# Changing a minibinder against 4-hydroxybenzoyl-CoA thioesterase

The target is 4-hydroxybenzoyl-CoA thioesterase from Alphaproteobacteria.

Target sequence: MFKNTIKIPVEWGHCDPARIVFYPNYFSWFDQATRHLFDKAGLSYDIMHNEYKTLGFPLVDAQAEFISPTLFGDEIEVTSHISKWWRKTIEVSHEITNDGKTAVKGKEIRVWAVTDPDNPRKLKTKLIPEEFKLKFEKINTTV

Starting binder sequence: RSLRIRVYRDGNVLSLIIDYGGVRVIFQYDEKEDIRRMSITFFFDDDYVFFPFDYAFKLLFYLLR

Computed backbone of the complex, before any changes:
Amino acid sequence: MFKNTIKIPVEWGHCDPARIVFYPNYFSWFDQATRHLFDKAGLSYDIMHNEYKTLGFPLVDAQAEFISPTLFGDEIEVTSHISKWWRKTIEVSHEITNDGKTAVKGKEIRVWAVTDPDNPRKLKTKLIPEEFKLKFEKINTTV
Amino acid sequence: RSLRIRVYRDGNVLSLIIDYGGVRVIFQYDEKEDIRRMSITFFFDDDYVFFPFDYAFKLLFYLLR
């Protein structure tokens, strides 16, 4: 299973006054981790934009389970993989571990989308190109 | 644009649901498993994803601090 892990030092700016990570930062870290997952696959957002003419899988749903808090001074790991492929959307699963123990589980649903000049407040959804999925699956078999 | 907040209990799960500007945020506490859950959903149809204004999204986070 193709996956990527990023390490994040928990800094003062991530935390509330009780030194506990303020929850929106986990979603920011999921977003960051998704970018790094595609970077590792050689299918960066720049490639998605320039070669596939897409905005790089905008987010449509994010969810998290908070199992234990993480604190200022911790170094957490965010491990990510694509858990599902649909026609237009993917599910990216994330696991945050702290000292080897699971602290947070996350899932993002993301859609293949492009700009629509007729509807500038909206993004037009499109089918994921099969060749894009096949390139990602080839990388997945070598891990 | 309206803000709606609902709280309900279903067995061991307490839910807080906040709807604003085409965005739904759900907080849940599972009293049996002692697990906290959160989800954020942007409403969409088959052809479009609604891209909410930054202010609506930021307001929801400030209200939940």

None of these binders has been made or tested; all structures and binding effects are predictions.

## Arginine 37 to histidine, serine 39 to glycine

With these two changes, the binder's predicted hold on the target loosens. In the binder's fourth strand, Arg37 forms a salt bridge with target Glu65, and Ser39 rests against target Gln63. Losing the charge pair and making the strand more flexible may both hurt, but the new pose is too uncertain to tell. The starting sequence remains the working design.

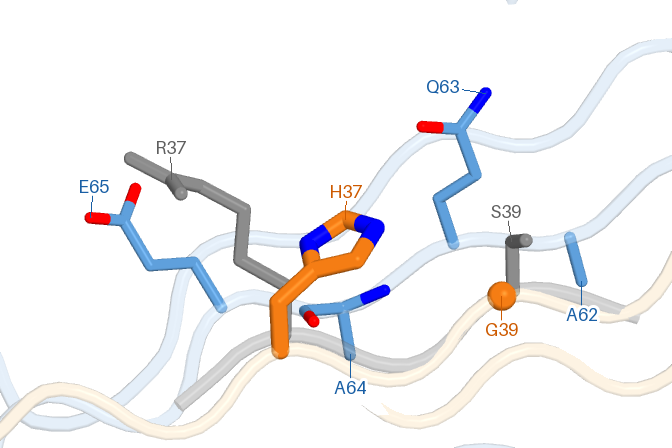
Arginine 37 to histidine and serine 39 to glycine, with old side chains gray, new ones orange, and target Ala62 through Glu65 blue. These views use one predicted model apiece and draw its polar contacts as dashes; only those that persist from model to model count as bonds in the text.

## Phenylalanine 42 to valine

The change to valine boosts predicted affinity. This strand residue gives up contact with target Leu59 but keeps its packing and backbone hydrogen bond with target Val60. Binder Ile40 and Phe57 now reach target Phe27, and binder Phe61 meets target Phe22, so the smaller side chain may let the surfaces settle together. This becomes the working design.

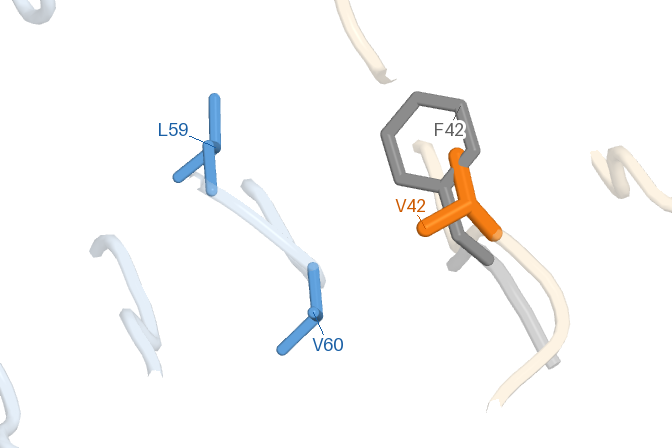
Phenylalanine 42 to valine, beside target Leu59 and Val60.

## Phenylalanine 50 to tyrosine

The effect of tyrosine on computed binding is strongly favorable. Either ring at this loop position lies against target Lys122, and the added hydroxyl shows no hydrogen bond to the target. Binder Phe53 gains contact with target Asp61, though that hardly explains so large a gain. Tyr50 is carried forward.

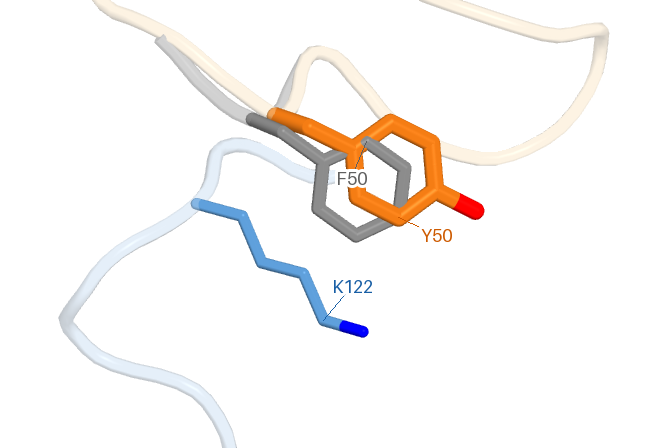
Phenylalanine 50 to tyrosine, beside target Lys122.

## Phenylalanine 44 to tryptophan, phenylalanine 57 to methionine

This double mutant shows enhanced predicted binding. In the binder's loop, Phe44 touches only target Val60, while the larger tryptophan also covers Thr89 and Val111. In the helix, Met57 keeps contact with target Pro24 and Phe27 but not Ser28. Burying more surface under tryptophan is a plausible benefit, although neither change is tried alone. Both join the working design.

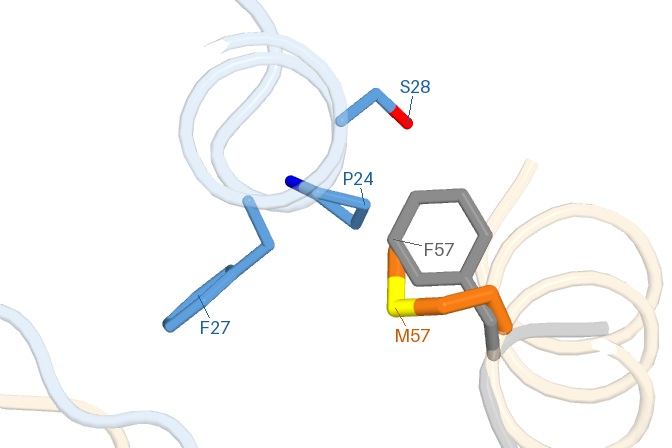
Phenylalanine 57 to methionine, with target Pro24, Phe27 and Ser28.

## Arginine 1 to glycine, tyrosine 55 to glutamate, leucine 60 to valine

After these three changes, predicted affinity improves. Binder positions 1 and 55 have no stable contact with the target before or after, and the new valine sits on target Pro24 just as leucine does. The contacts leave the gain unexplained. All three changes are kept.

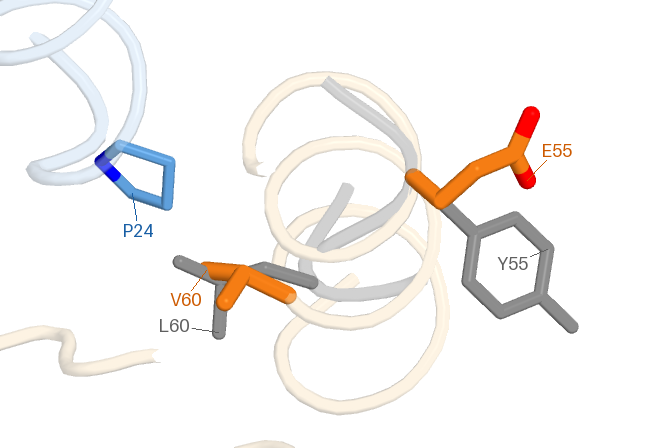
Leucine 60 to valine and tyrosine 55 to glutamate, with target Pro24.

## Arginine 65 to glutamine

With glutamine at the binder's end, the modelled hold loosens sharply. Gln65 packs against target Phe22, which arginine only grazes. However, binder Met38, Thr41 and Trp44 lose their packing against target Tyr23, Asp61 and Thr89, respectively. A closer local contact can come with losses across the interface. The working design keeps Arg65.

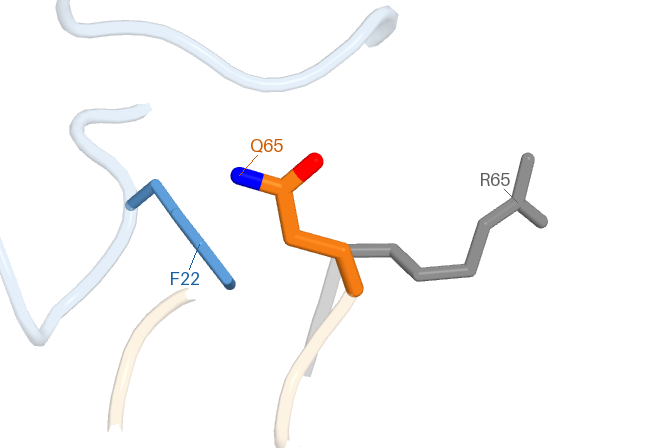
Arginine 65 to glutamine, beside target Phe22.

## Tryptophan 44 to tyrosine, tyrosine 48 to serine, valine 49 to aspartate

These loop changes severely compromise predicted affinity. Tyr44 trades the tryptophan's contacts for target Leu123 and a hydrogen bond to the target's Leu59 backbone. Ser48 lacks tyrosine's hydrogen bonds to target Asp116 and Asn119. Asp49 forms a salt bridge with target Lys122 but loses the backbone bond to Leu123. The new polar contacts apparently cannot replace the old fit, and the design is dropped.

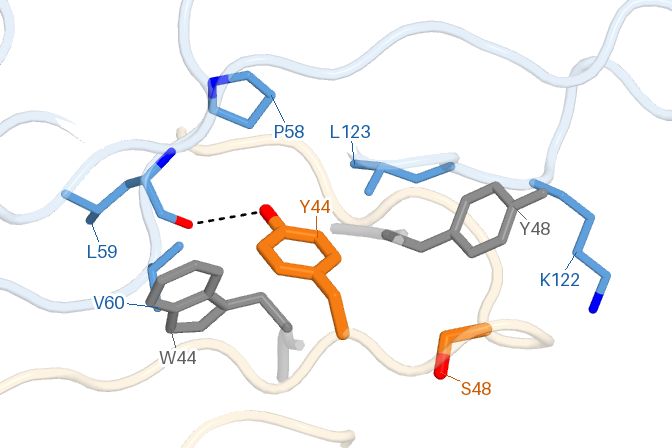
Tyrosine 48 to serine and tryptophan 44 to tyrosine near target Leu59, Val60, Lys122 and Leu123, with the old binder overlaid on the new pose.

## Threonine 41 to asparagine, tyrosine 48 to methionine

The effect of this pair on predicted binding is highly detrimental. Thr41 hydrogen-bonds to target Asp61, which Asn41 only brushes. Methionine has no hydroxyl to replace Tyr48's bonds to target Asp116 and Asn119, and it merely skims target Arg121. Either loss could be responsible, and neither change is kept.

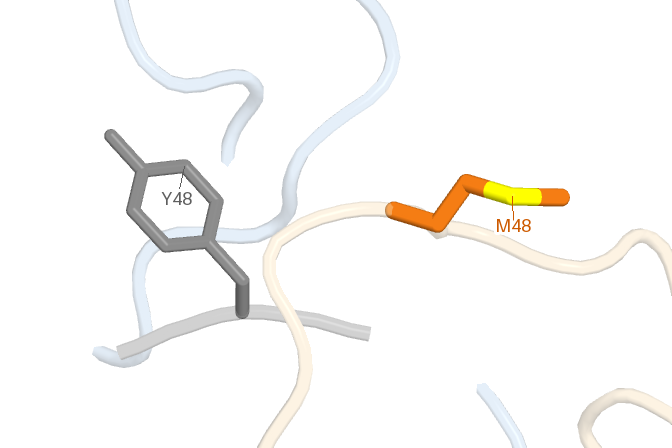
Tyrosine 48 to methionine, with the old binder overlaid on the new pose and no target residue near enough to draw.

## Valine 49 to lysine

The lysine mutant has greatly diminished computed binding. Val49 packs against target Val60 and pairs its backbone with target Leu123, linking two parts of the site. Lys49 does neither and hardly reaches target Arg121. A long, charged side chain seems ill suited to this nonpolar spot, so valine stays.

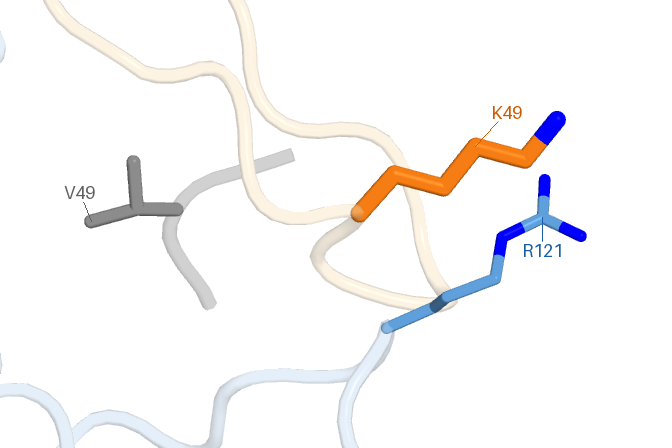
Valine 49 to lysine near target Arg121, with the old binder overlaid on the new pose.

## Aspartate 47 to serine, phenylalanine 53 to leucine

After this pair of changes, predicted affinity is much worse. Ser47 loses the hydrogen bonds that Asp47 makes to target Thr125. These use the binder's backbone, so aspartate may matter by shaping the loop. In the helix, Phe53 covers target Leu59, Val60 and Asp61, whereas leucine meets Leu59 and Asp31. The working design stands.

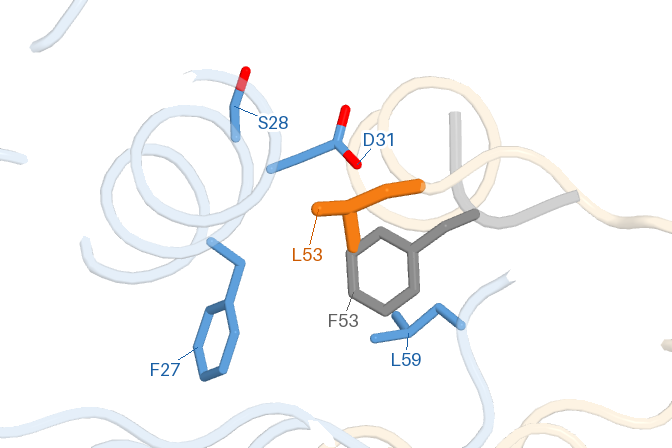
Phenylalanine 53 to leucine near target Phe27, Ser28, Asp31 and Leu59, with the old binder overlaid on the new pose.

## Threonine 41 to serine, phenylalanine 53 to lysine

With serine and lysine in place, the predicted hold weakens greatly. Ser41 still touches target Asp61 but, despite its hydroxyl, loses the hydrogen bond. Lys53 leaves the patch that the phenyl ring covers and only grazes target Arg121. Binder Met57 also loses contact with target Pro24 and Phe27, suggesting that the helix shifts. Both changes are discarded.

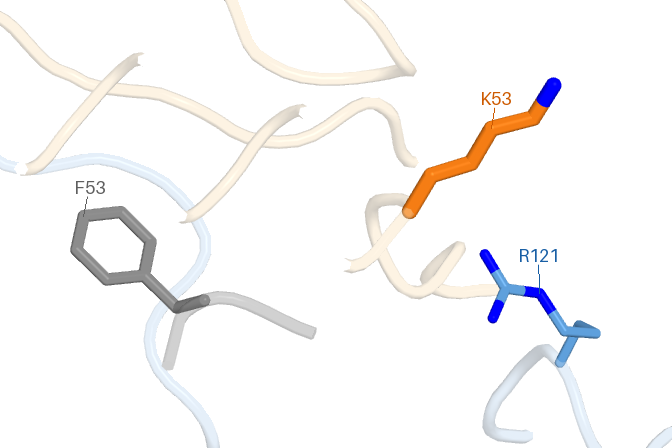
Phenylalanine 53 to lysine near target Arg121, with the old binder overlaid on the new pose.

## Valine 42 to isoleucine, phenylalanine 53 to methionine, valine 60 to aspartate

The triple change badly compromises modelled affinity. Ile42 retains the backbone bond to target Val60 but not the packing. Met53 loses the ring's contacts with target Leu59 through Asp61, and binder Asp60 gives up valine's contact with target Pro24. Packing suffers at every changed site, so no single cause stands out. None of the changes is kept.

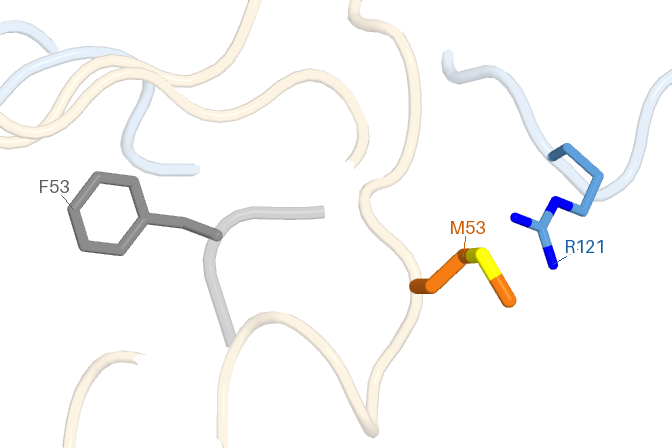
Phenylalanine 53 to methionine near target Arg121, with the old binder overlaid on the new pose.

## Serine 39 to asparagine

The effect of asparagine on predicted binding is strongly unfavorable. Asn39 keeps serine's contact with target Gln63 and adds hydrogen bonds to target Asp61 and the Ala62 backbone. Yet binder Met38, Thr41 and Trp44 lose packing against target Tyr23, Asp61 and Thr89. Accommodating the larger amide may cost more than its bonds return. Ser39 stays.

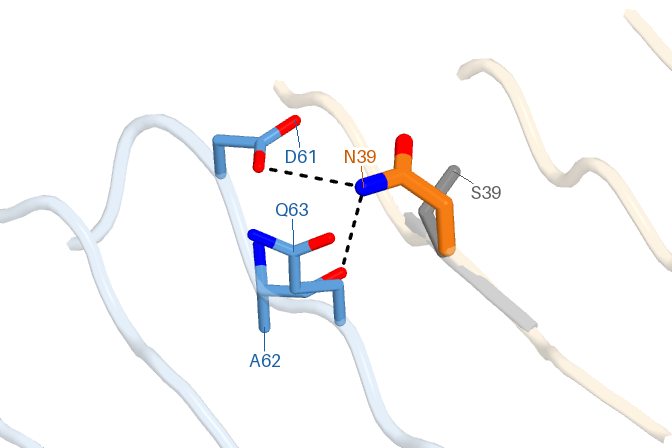
Serine 39 to asparagine, beside target Asp61, Ala62 and Gln63.

## Phenylalanine 53 to tryptophan

In the tryptophan mutant, computed binding is roughly preserved. Trp53 covers target Leu59, Val60 and Asp61 as phenylalanine does, and extends to Ala62. The patch appears to accept either broad aromatic face. With no clear gain, the working design retains Phe53.

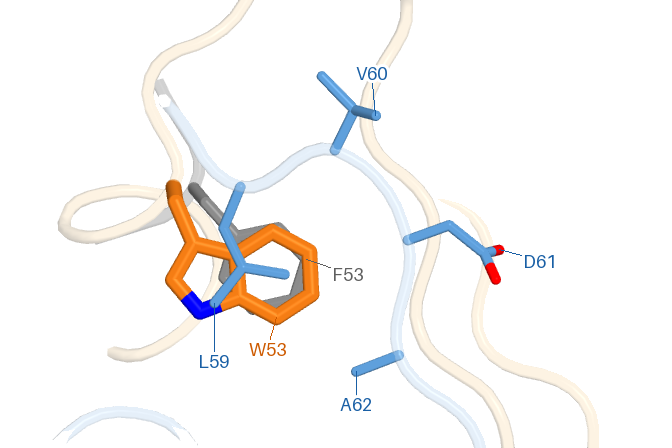
Phenylalanine 53 to tryptophan, with target Leu59 through Ala62.

## Arginine 36 to lysine, tryptophan 44 to aspartate, valine 49 to proline

After these changes, predicted affinity falls steeply. Lys36 reproduces arginine's packing and backbone bond with target Phe66. Asp44, however, has no lasting contact where tryptophan spans target Val60, Thr89 and Val111. Pro49, which lacks a backbone amide hydrogen, loses the bond to target Leu123 and rests on Arg121 instead. The loop changes are the likelier causes, though neither is isolated. The design is set aside.

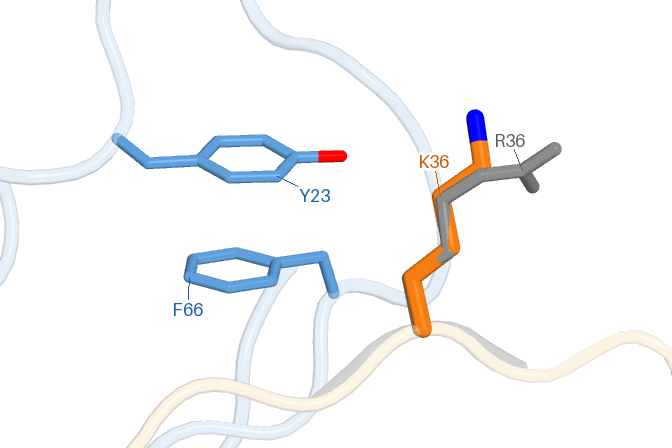
Arginine 36 to lysine, with target Tyr23 and Phe66.

## Arginine 36 to asparagine, isoleucine 40 to glutamine

With these two amides in the strand, the modelled hold is far looser. Asn36 keeps the contacts with target Phe66, and Gln40 keeps those with target Phe27 and Ala62. Elsewhere, binder Phe53 loses target Leu59 and Val60. A polar group at position 40 may disturb this hydrophobic region, but the two changes cannot be separated. Neither is adopted.

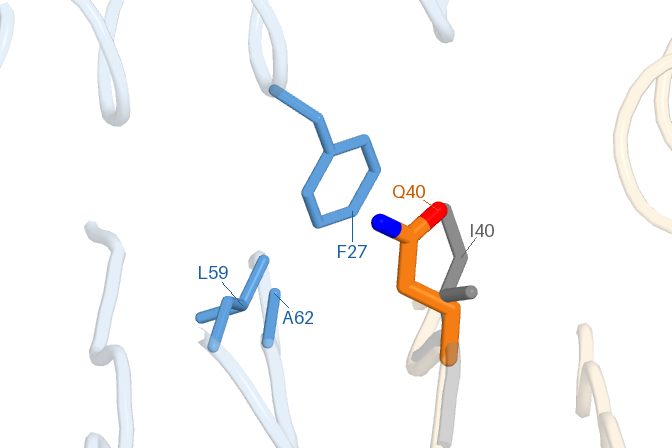
Isoleucine 40 to glutamine, with target Phe27, Leu59 and Ala62.

## Arginine 36 to methionine, arginine 37 to isoleucine, threonine 41 to proline

These strand changes sharply reduce expected affinity. Met36 holds on to target Phe66 and adds Tyr23, but Ile37 exchanges the salt bridge with target Glu65 for contact with Gln63. Pro41 loses the hydrogen bond to target Asp61, and proline generally fits strands poorly. The working design is unchanged.

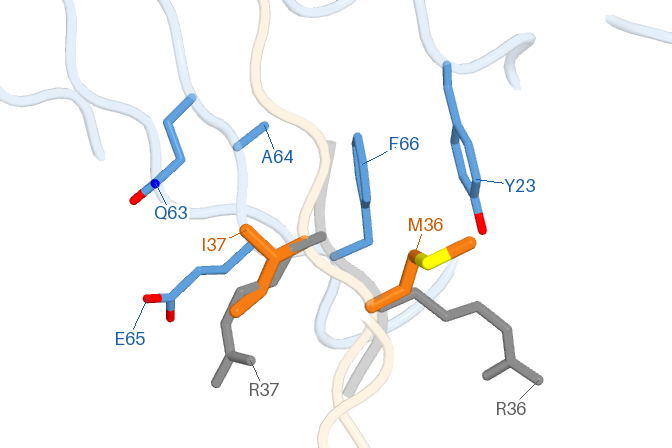
Arginine 36 to methionine and arginine 37 to isoleucine, with target Tyr23 and Gln63 through Phe66.

## Isoleucine 40 to phenylalanine, valine 42 to tryptophan

The effect of the two rings on predicted binding is very detrimental. Both backbone bonds survive, and Phe40 adds packing against target Leu59 and Ala62, but Trp42 loses valine's packing against target Val60. Binder Trp44 and Tyr48 also lose their links to target Val111 and Asp116, a packing contact and a hydrogen bond. Excess bulk is a reasonable guess, consistent with the earlier gain from shrinking position 42. Ile40 and Val42 stay.

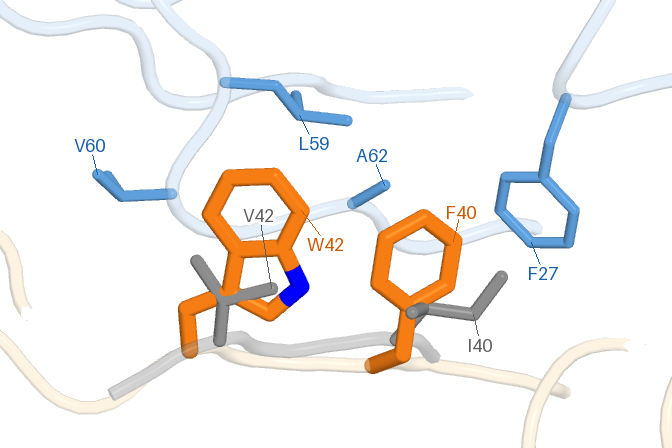
Isoleucine 40 to phenylalanine and valine 42 to tryptophan, with target Phe27, Leu59, Val60 and Ala62.

## Aspartate 45 to alanine

After the change to alanine, predicted affinity is far worse. Asp45 only brushes target Thr125, and Ala45 makes no stable contact, so direct interactions explain little. Neighboring binder Trp44 moves off target Thr89 toward Pro58, Leu59 and Leu123, suggesting that aspartate helps set the loop's shape. Asp45 is retained.

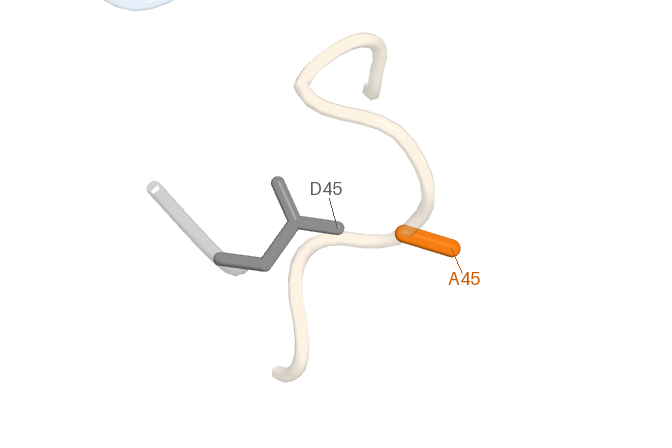
Aspartate 45 to alanine, with the old binder overlaid on the new pose and no target residue near enough to draw.

## What this target wants from a binder

The best design carries phenylalanine 42 to valine, phenylalanine 50 to tyrosine, phenylalanine 44 to tryptophan, phenylalanine 57 to methionine, arginine 1 to glycine, tyrosine 55 to glutamate and leucine 60 to valine. Its predicted binding is far better than the starting binder's, and its interface is modelled with confidence.

Final binder sequence: GSLRIRVYRDGNVLSLIIDYGGVRVIFQYDEKEDIRRMSITVFWDDDYVYFPFDEAMKLVFYLLR

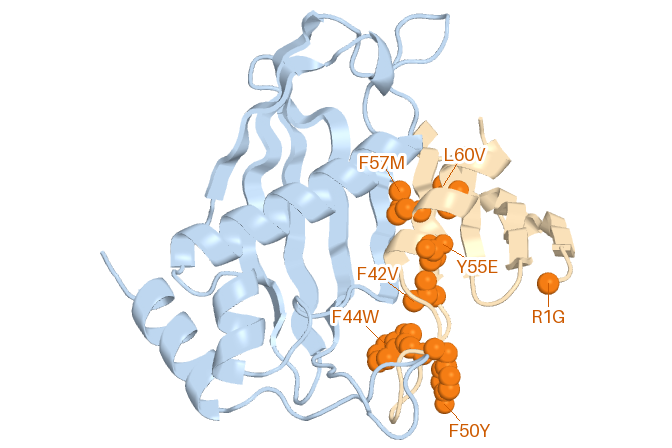
The final complex, with the target pale blue, the binder pale orange, and side chains that differ from the start as orange spheres.

The predictions favor a binder strand whose residues 36, 38, 40 and 42 pair backbones with target Phe66, Ala64, Ala62 and Val60. Hydrophobic Met38 and Ile40 and a compact Val42 supply packing. Between them, the favored residues are a positive Arg37 for target Glu65, a small Ser39, and Thr41 to hydrogen-bond with target Asp61.

In the binder's loop, they favor a large aromatic at 44, aspartates at 45 and 47, a hydrogen-bonding tyrosine at 48, a small hydrophobe at 49 and tyrosine at 50. In the helix, they favor an aromatic at 53 over target Leu59 through Asp61, and nonpolar residues at 57, 60, 61 and 64 against the target's Phe22, Pro24 and Phe27 patch. Many of these preferences come from combined changes and remain tentative.

The predictions argue against bulk at 42, charges at the nonpolar contacts, proline in the paired segments, and new hydrogen bonds gained at the expense of packing. They also counsel care with binder Asp45 and Arg65, which scarcely touch the target but are costly to replace with alanine and glutamine, respectively.